A nanobody against a response regulator receiver domain from Parapedobacter indicus

The surface covered by this nanobody centres on a loop running from a helix into a strand, with neighbouring parts of the fold forming its rim. It belongs to a response regulator receiver domain-containing protein from Parapedobacter indicus. All structures and binding outcomes here are computational estimates, and none has been measured.

Target sequence: MDICVMIVDDDQIFNLMTRLQLVNAGISTRPYTFTNGKEALSFITEHSRSHTPILLFLDINMPEISGWQVLDQLEEMTIHRKVYVVIATSSIDSADRRRAASYERVVGYFIKPLKYEQVLSLKRIAPLSELFIGH

Starting nanobody sequence: EVQLVESGGGLVQAGGSLGLSCSASGLTFSNYFMGWYRQAPGKQREFVARINPVGFALYADTVKGRFTISRDNAKNTVYLQMNSLKPEDTAVYYCSSDRRGSPQYWGQGTLVTVSS

Numbering is sequential along each chain and follows no antibody scheme. In the binder's CDR2, N52 hydrogen bonds to the backbone of target Y103 and V106, while binder P53, V54, F56 and L58 lie against the surrounding surface. Binder F33 in CDR1 covers target S102 to E104, and binder R100 in CDR3 forms a salt bridge with target E75. Each step modifies the parent sequence, meaning the best design so far.

The first step makes A57P in CDR2, and the variant's predicted binding outperforms the parent sequence. Alanine only grazes target R97, and proline grazes both R97 and A101. So little contact hardly explains the gain, although proline's restricted backbone may steady the loop. A57P is carried forward.

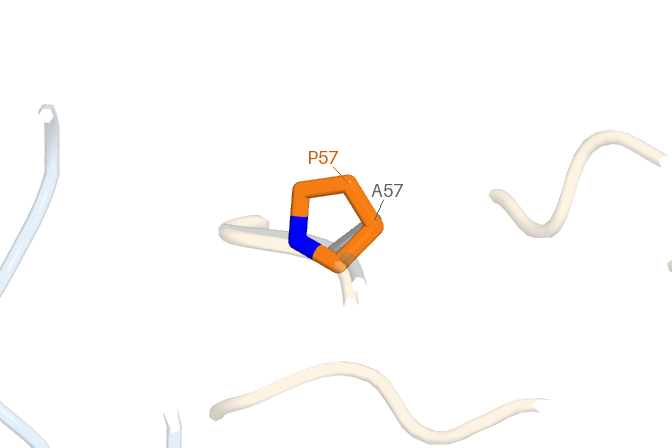
Close-up of A57P with the old side chain in gray and the new in orange; target residues, blue in these close-ups, are too distant to be drawn here. The close-ups each come from a single predicted structure, whose polar contacts are dashed; the discussion ignores those that don't recur across predictions.

With N52S and V54R, the binder is predicted to grip the target far worse. In the parent sequence, N52 bonds to the target backbone and V54 sits against target Y84, R105, V107 and P127, but the variant cannot be placed reliably. Serine may be too short for those bonds, or arginine may be repelled by target R105. Neither is kept.

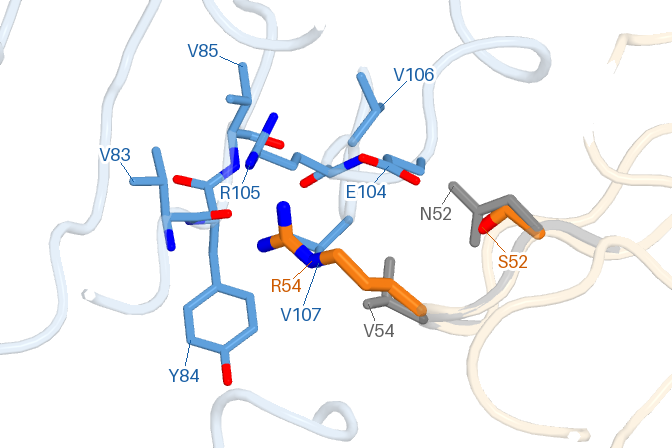
N52S and V54R overlaid on the parent pose, with target Y84 and E104 to V107.

On its own, N52H pushes predicted binding sharply downward. The model finds no dependable binding mode, plausibly because the bulkier ring cannot reproduce the amide's hydrogen bonds to the backbone of target Y103 and V106. Asparagine stays.

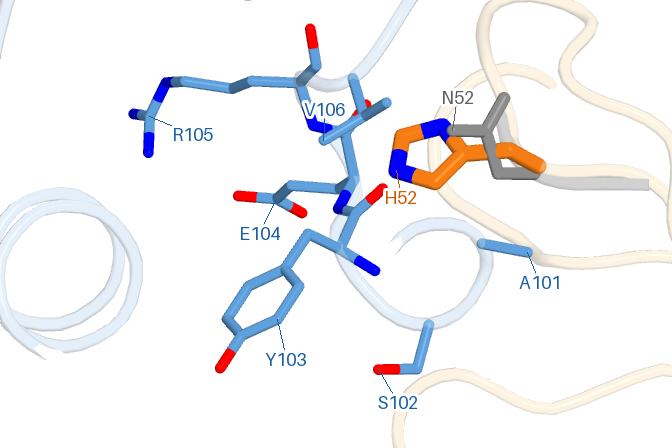
N52H overlaid on the parent pose, with target A101 to V106.

The pair F56D and L58Q is predicted to reduce affinity greatly. Binder F56 lies against target R97, A101 and V106 to Y109, and binder L58 against target R98 and A101. The variant's placement is uncertain. Polar replacements probably cover this surface poorly, though their separate effects are unresolved, and both are dropped.

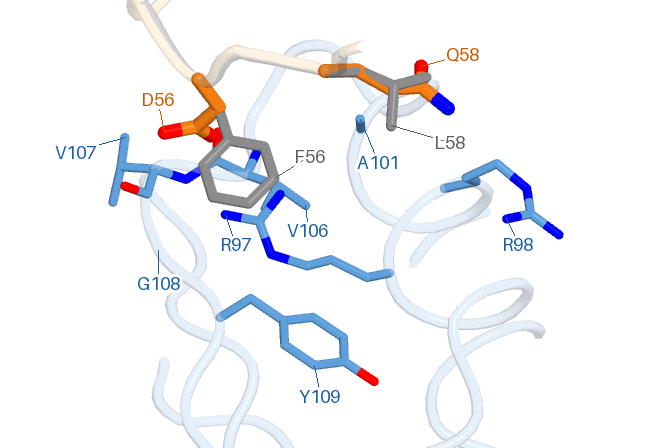
F56D and L58Q on the parent pose, with target R97, R98, A101 and V106 to Y109.

The F56W variant should bind much less tightly than the parent sequence, according to the prediction. Yet tryptophan retains every partner of phenylalanine, reaches target A100 and adds a hydrogen bond to the backbone of target V107. These contacts do not explain the loss, which shows that a richer-looking interface need not be a better one. Phenylalanine is retained.

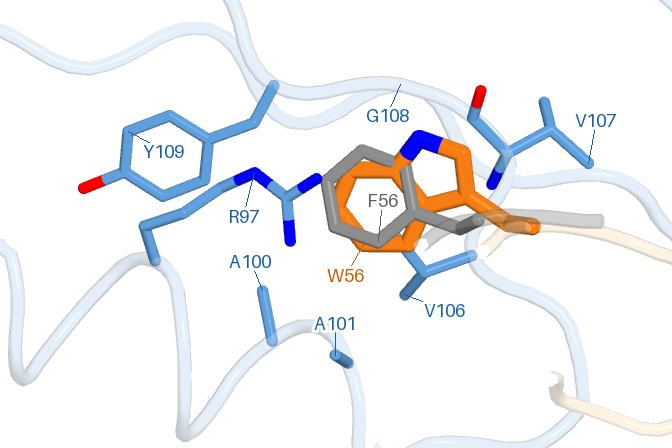
F56W among target R97, A100, A101 and V106 to Y109.

Given F33S, the binder is expected to bind far worse. The CDR1 ring rests on target S102 and E104 in the parent sequence, whereas the serine variant has no well-defined position on the target. A small hydroxyl side chain presumably cannot replace that broad face, and F33 remains.

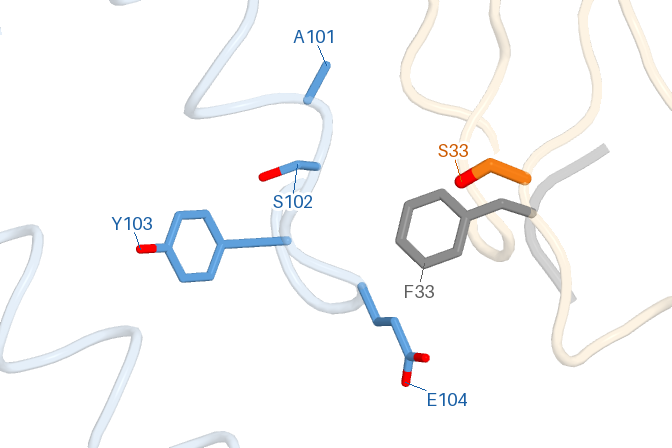
F33S beside target A101 to E104.

In predicted binding, the variant with P53R and V54W falls far below the parent sequence. Binder P53 ordinarily meets target E104, and binder V54 the patch around target Y84 and V107, but the new contacts cannot be assigned. Losing proline may loosen CDR2, or tryptophan may crowd the patch. The pair is discarded.

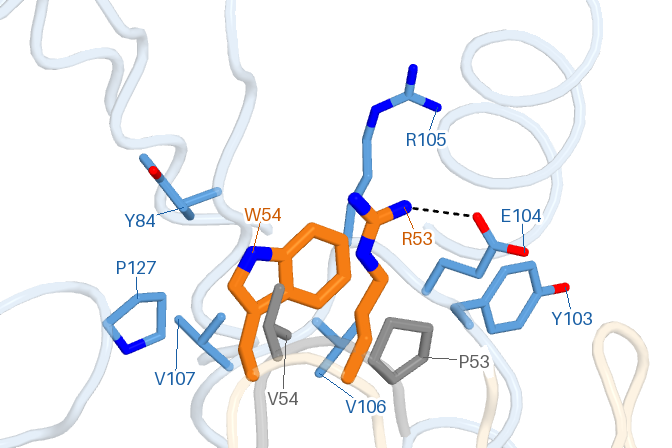
P53R and V54W with target Y84, Y103 to V107 and P127.

With F56V, the modelled grip on the target is far weaker, and no trustworthy pose emerges. Valine is hydrophobic but probably too short to span from target R97 and A101 in the helix to G108 and Y109 in the strand, as phenylalanine does. The parent sequence stands.

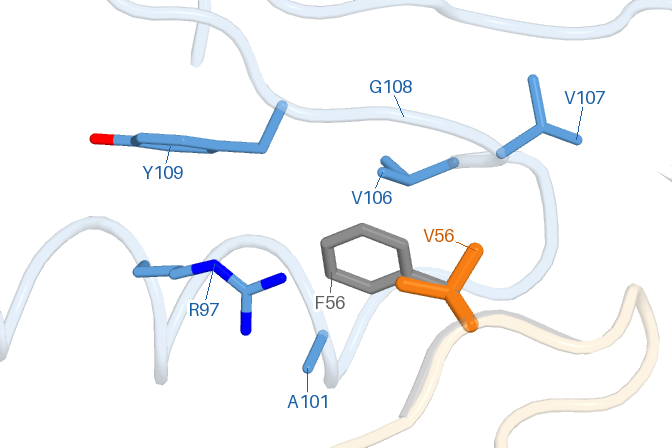
F56V on the parent pose, with target R97, A101 and V106 to Y109.

Together, R50Q and N52D drive predicted binding steeply downward. Binder R50 only brushes target A101 and S102, while binder N52 bonds to the backbone of the target loop, and the variant has no settled pose. Aspartate lacks asparagine's hydrogen bond donor, which could account for the loss, but R50Q may also contribute. Neither is adopted.

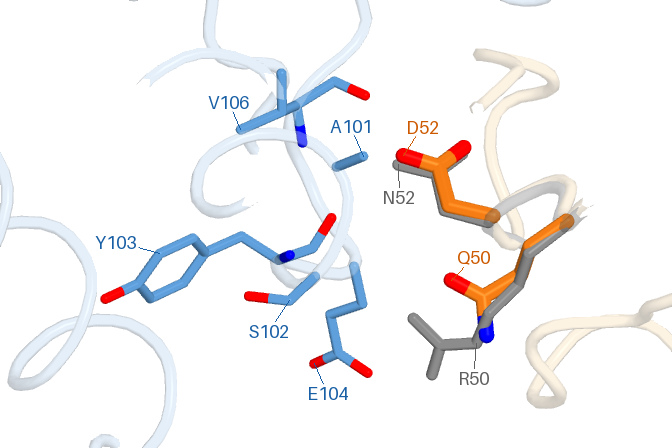
R50Q and N52D on the parent pose, with target A101 to E104 and V106.

Combining P53S with L58R is predicted to lower affinity greatly. Binder P53 contacts target E104 and binder L58 contacts target R98 and A101, but their replacements cannot be located with confidence. Arginine would bring positive charge toward target R98, and serine could make CDR2 more flexible. Either might be responsible, and both are set aside.

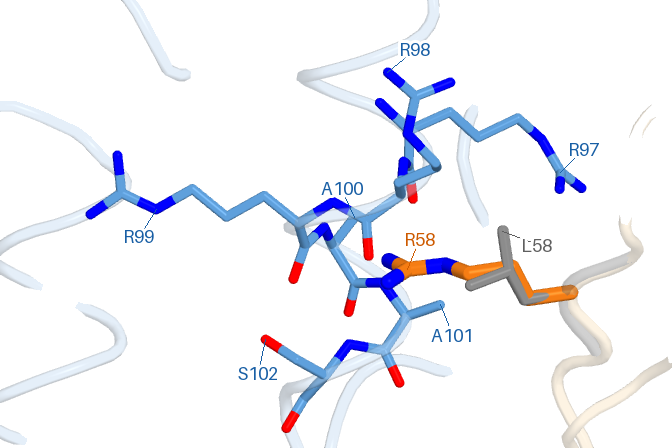
L58R on the parent pose, with target R97 to S102.

The variant with V54W and F56I is expected to bind far less tightly than the parent sequence. Both original side chains touch target V107 and its neighbours, and the variant yields no reliable complex. Enlarging one while removing the ring from the other probably spoils the fit, even though both remain hydrophobic. The parent sequence is unchanged.

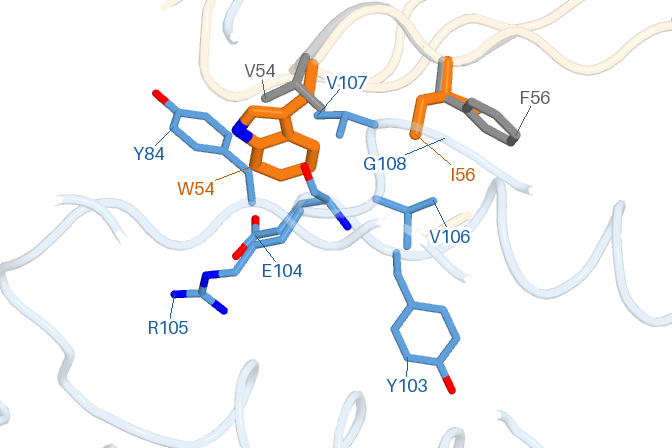
V54W and F56I on the parent pose, with target Y84 and Y103 to G108.

If the binder is given G55S and R100K, it is expected to bind better. Neither position holds a steady contact in the parent sequence, although binder R100 pairs with target E75 in the starting model. Lysine now lies against E75 and forms a salt bridge with it, while serine just reaches target A126. The charge pair is a plausible source of the gain, but neither substitution is tested alone. Both are carried forward.

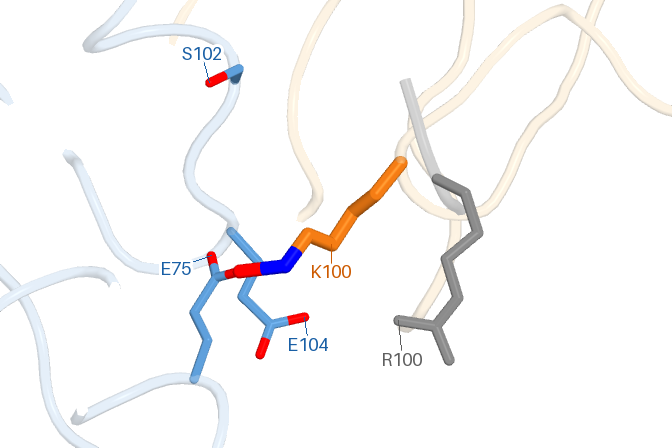
R100K with target E75, S102 and E104.

The F56P variant's computed binding underperforms the new parent sequence by a wide margin. Its position on the target is unresolved. Proline probably cannot fill the space between target R97 and Y109 that the aromatic ring occupies, and it may also distort the backbone beside binder P57. It is not kept.

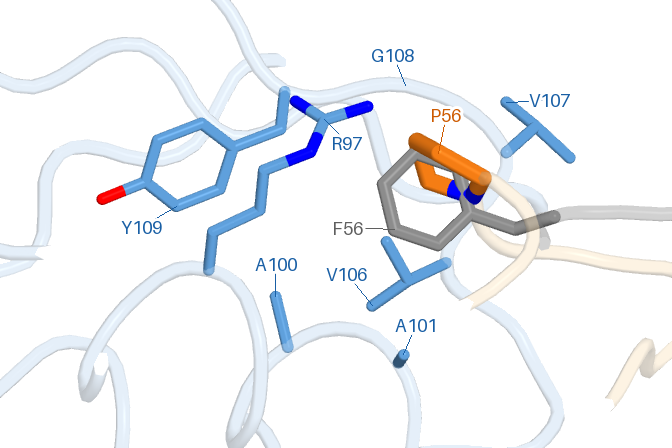
F56P on the parent pose, with target R97, A100, A101 and V106 to Y109.

With V54N, the binder is predicted to grip the target about the same. Asparagine keeps valine's contacts with target Y84 and V107, gives up those with R105 and P127, and hydrogen bonds to the backbone of target E104. Elsewhere, binder K100 loses its packing against target E75. The new bond may offset these losses, and valine stays in the parent sequence.

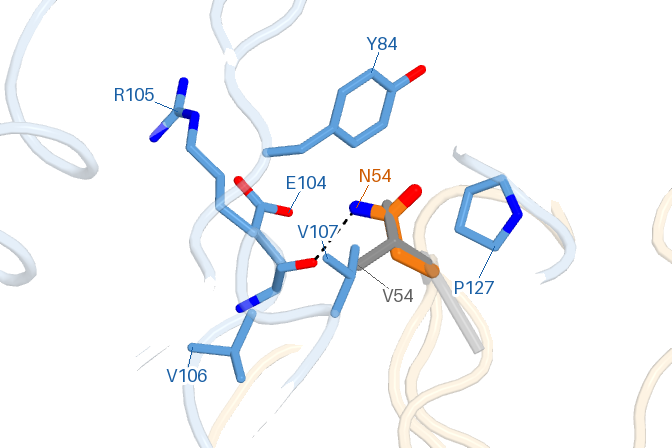
V54N with target Y84, E104 to V107 and P127.

R50E with L58Y sends predicted binding far downward. Binder R50 skims target A101 and S102 and binder L58 rests on target R98, but the variant cannot be positioned convincingly. Either the charge reversal or the bulky tyrosine ring could disturb this edge of the interface, and neither substitution is kept.

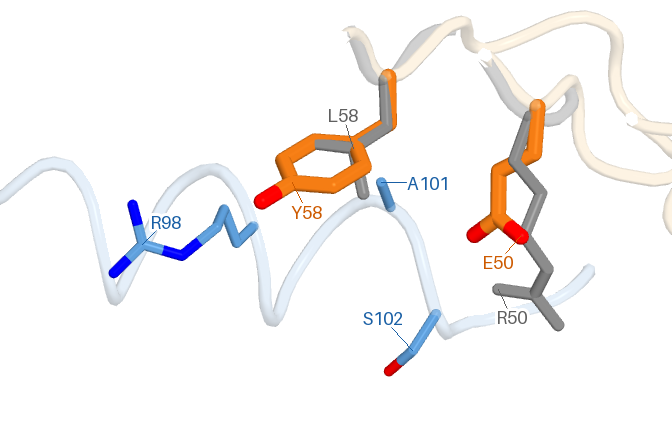
R50E and L58Y on the parent pose, with target R98, A101 and S102.

N52S, together with the reversion S55G, is predicted to reduce affinity greatly. The parent sequence has hydrogen bonds from N52 to the backbone of target Y103 and V106 and a light touch from S55 to target A126, while the variant has no credible pose. Because earlier parent sequences accommodate glycine at position 55, N52S is the likelier cause. Neither is retained.

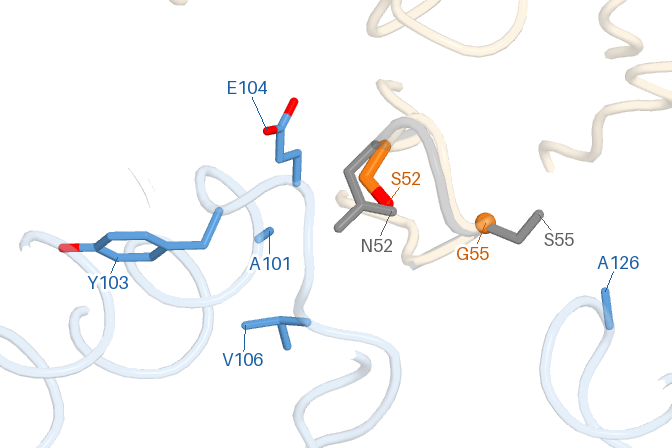
N52S and S55G with target A101, Y103, E104, V106 and A126.

The best design overall carries G55S, A57P and R100K. It is predicted to bind far better than the starting nanobody, and its interface is modelled with confidence.

Final nanobody sequence: EVQLVESGGGLVQAGGSLGLSCSASGLTFSNYFMGWYRQAPGKQREFVARINPVSFPLYADTVKGRFTISRDNAKNTVYLQMNSLKPEDTAVYYCSSDRKGSPQYWGQGTLVTVSS

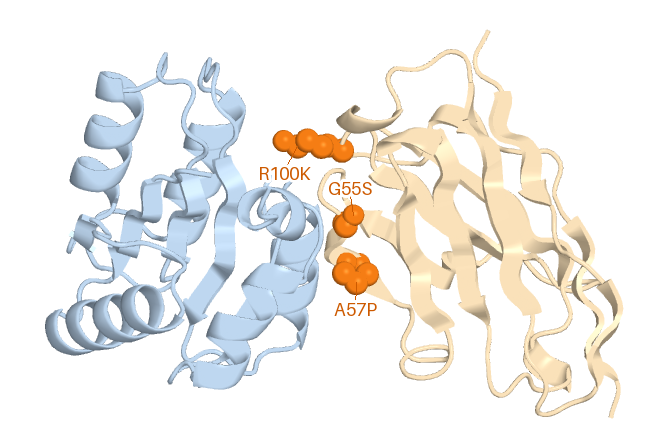
The final complex, with the target in pale blue, the binder in pale orange and the side chains from G55S, A57P and R100K as orange spheres.

The predictions favor a binder whose CDR2 presents asparagine at 52 to the backbone of target Y103 and V106, and phenylalanine at 56 between the target's helix and strand, supported by phenylalanine at 33 in CDR1. Every replacement tried at these positions fares much worse, including both smaller and larger side chains at 56. Binder position 54 accepts compact valine or asparagine, whereas arginine and tryptophan there appear only in unfavorable pairs. Binder R50, P53 and L58 are best left alone, although that evidence also comes only from paired substitutions. Around this core, the predictions favor proline at 57, and serine at 55 together with a lysine at 100 that pairs with target E75.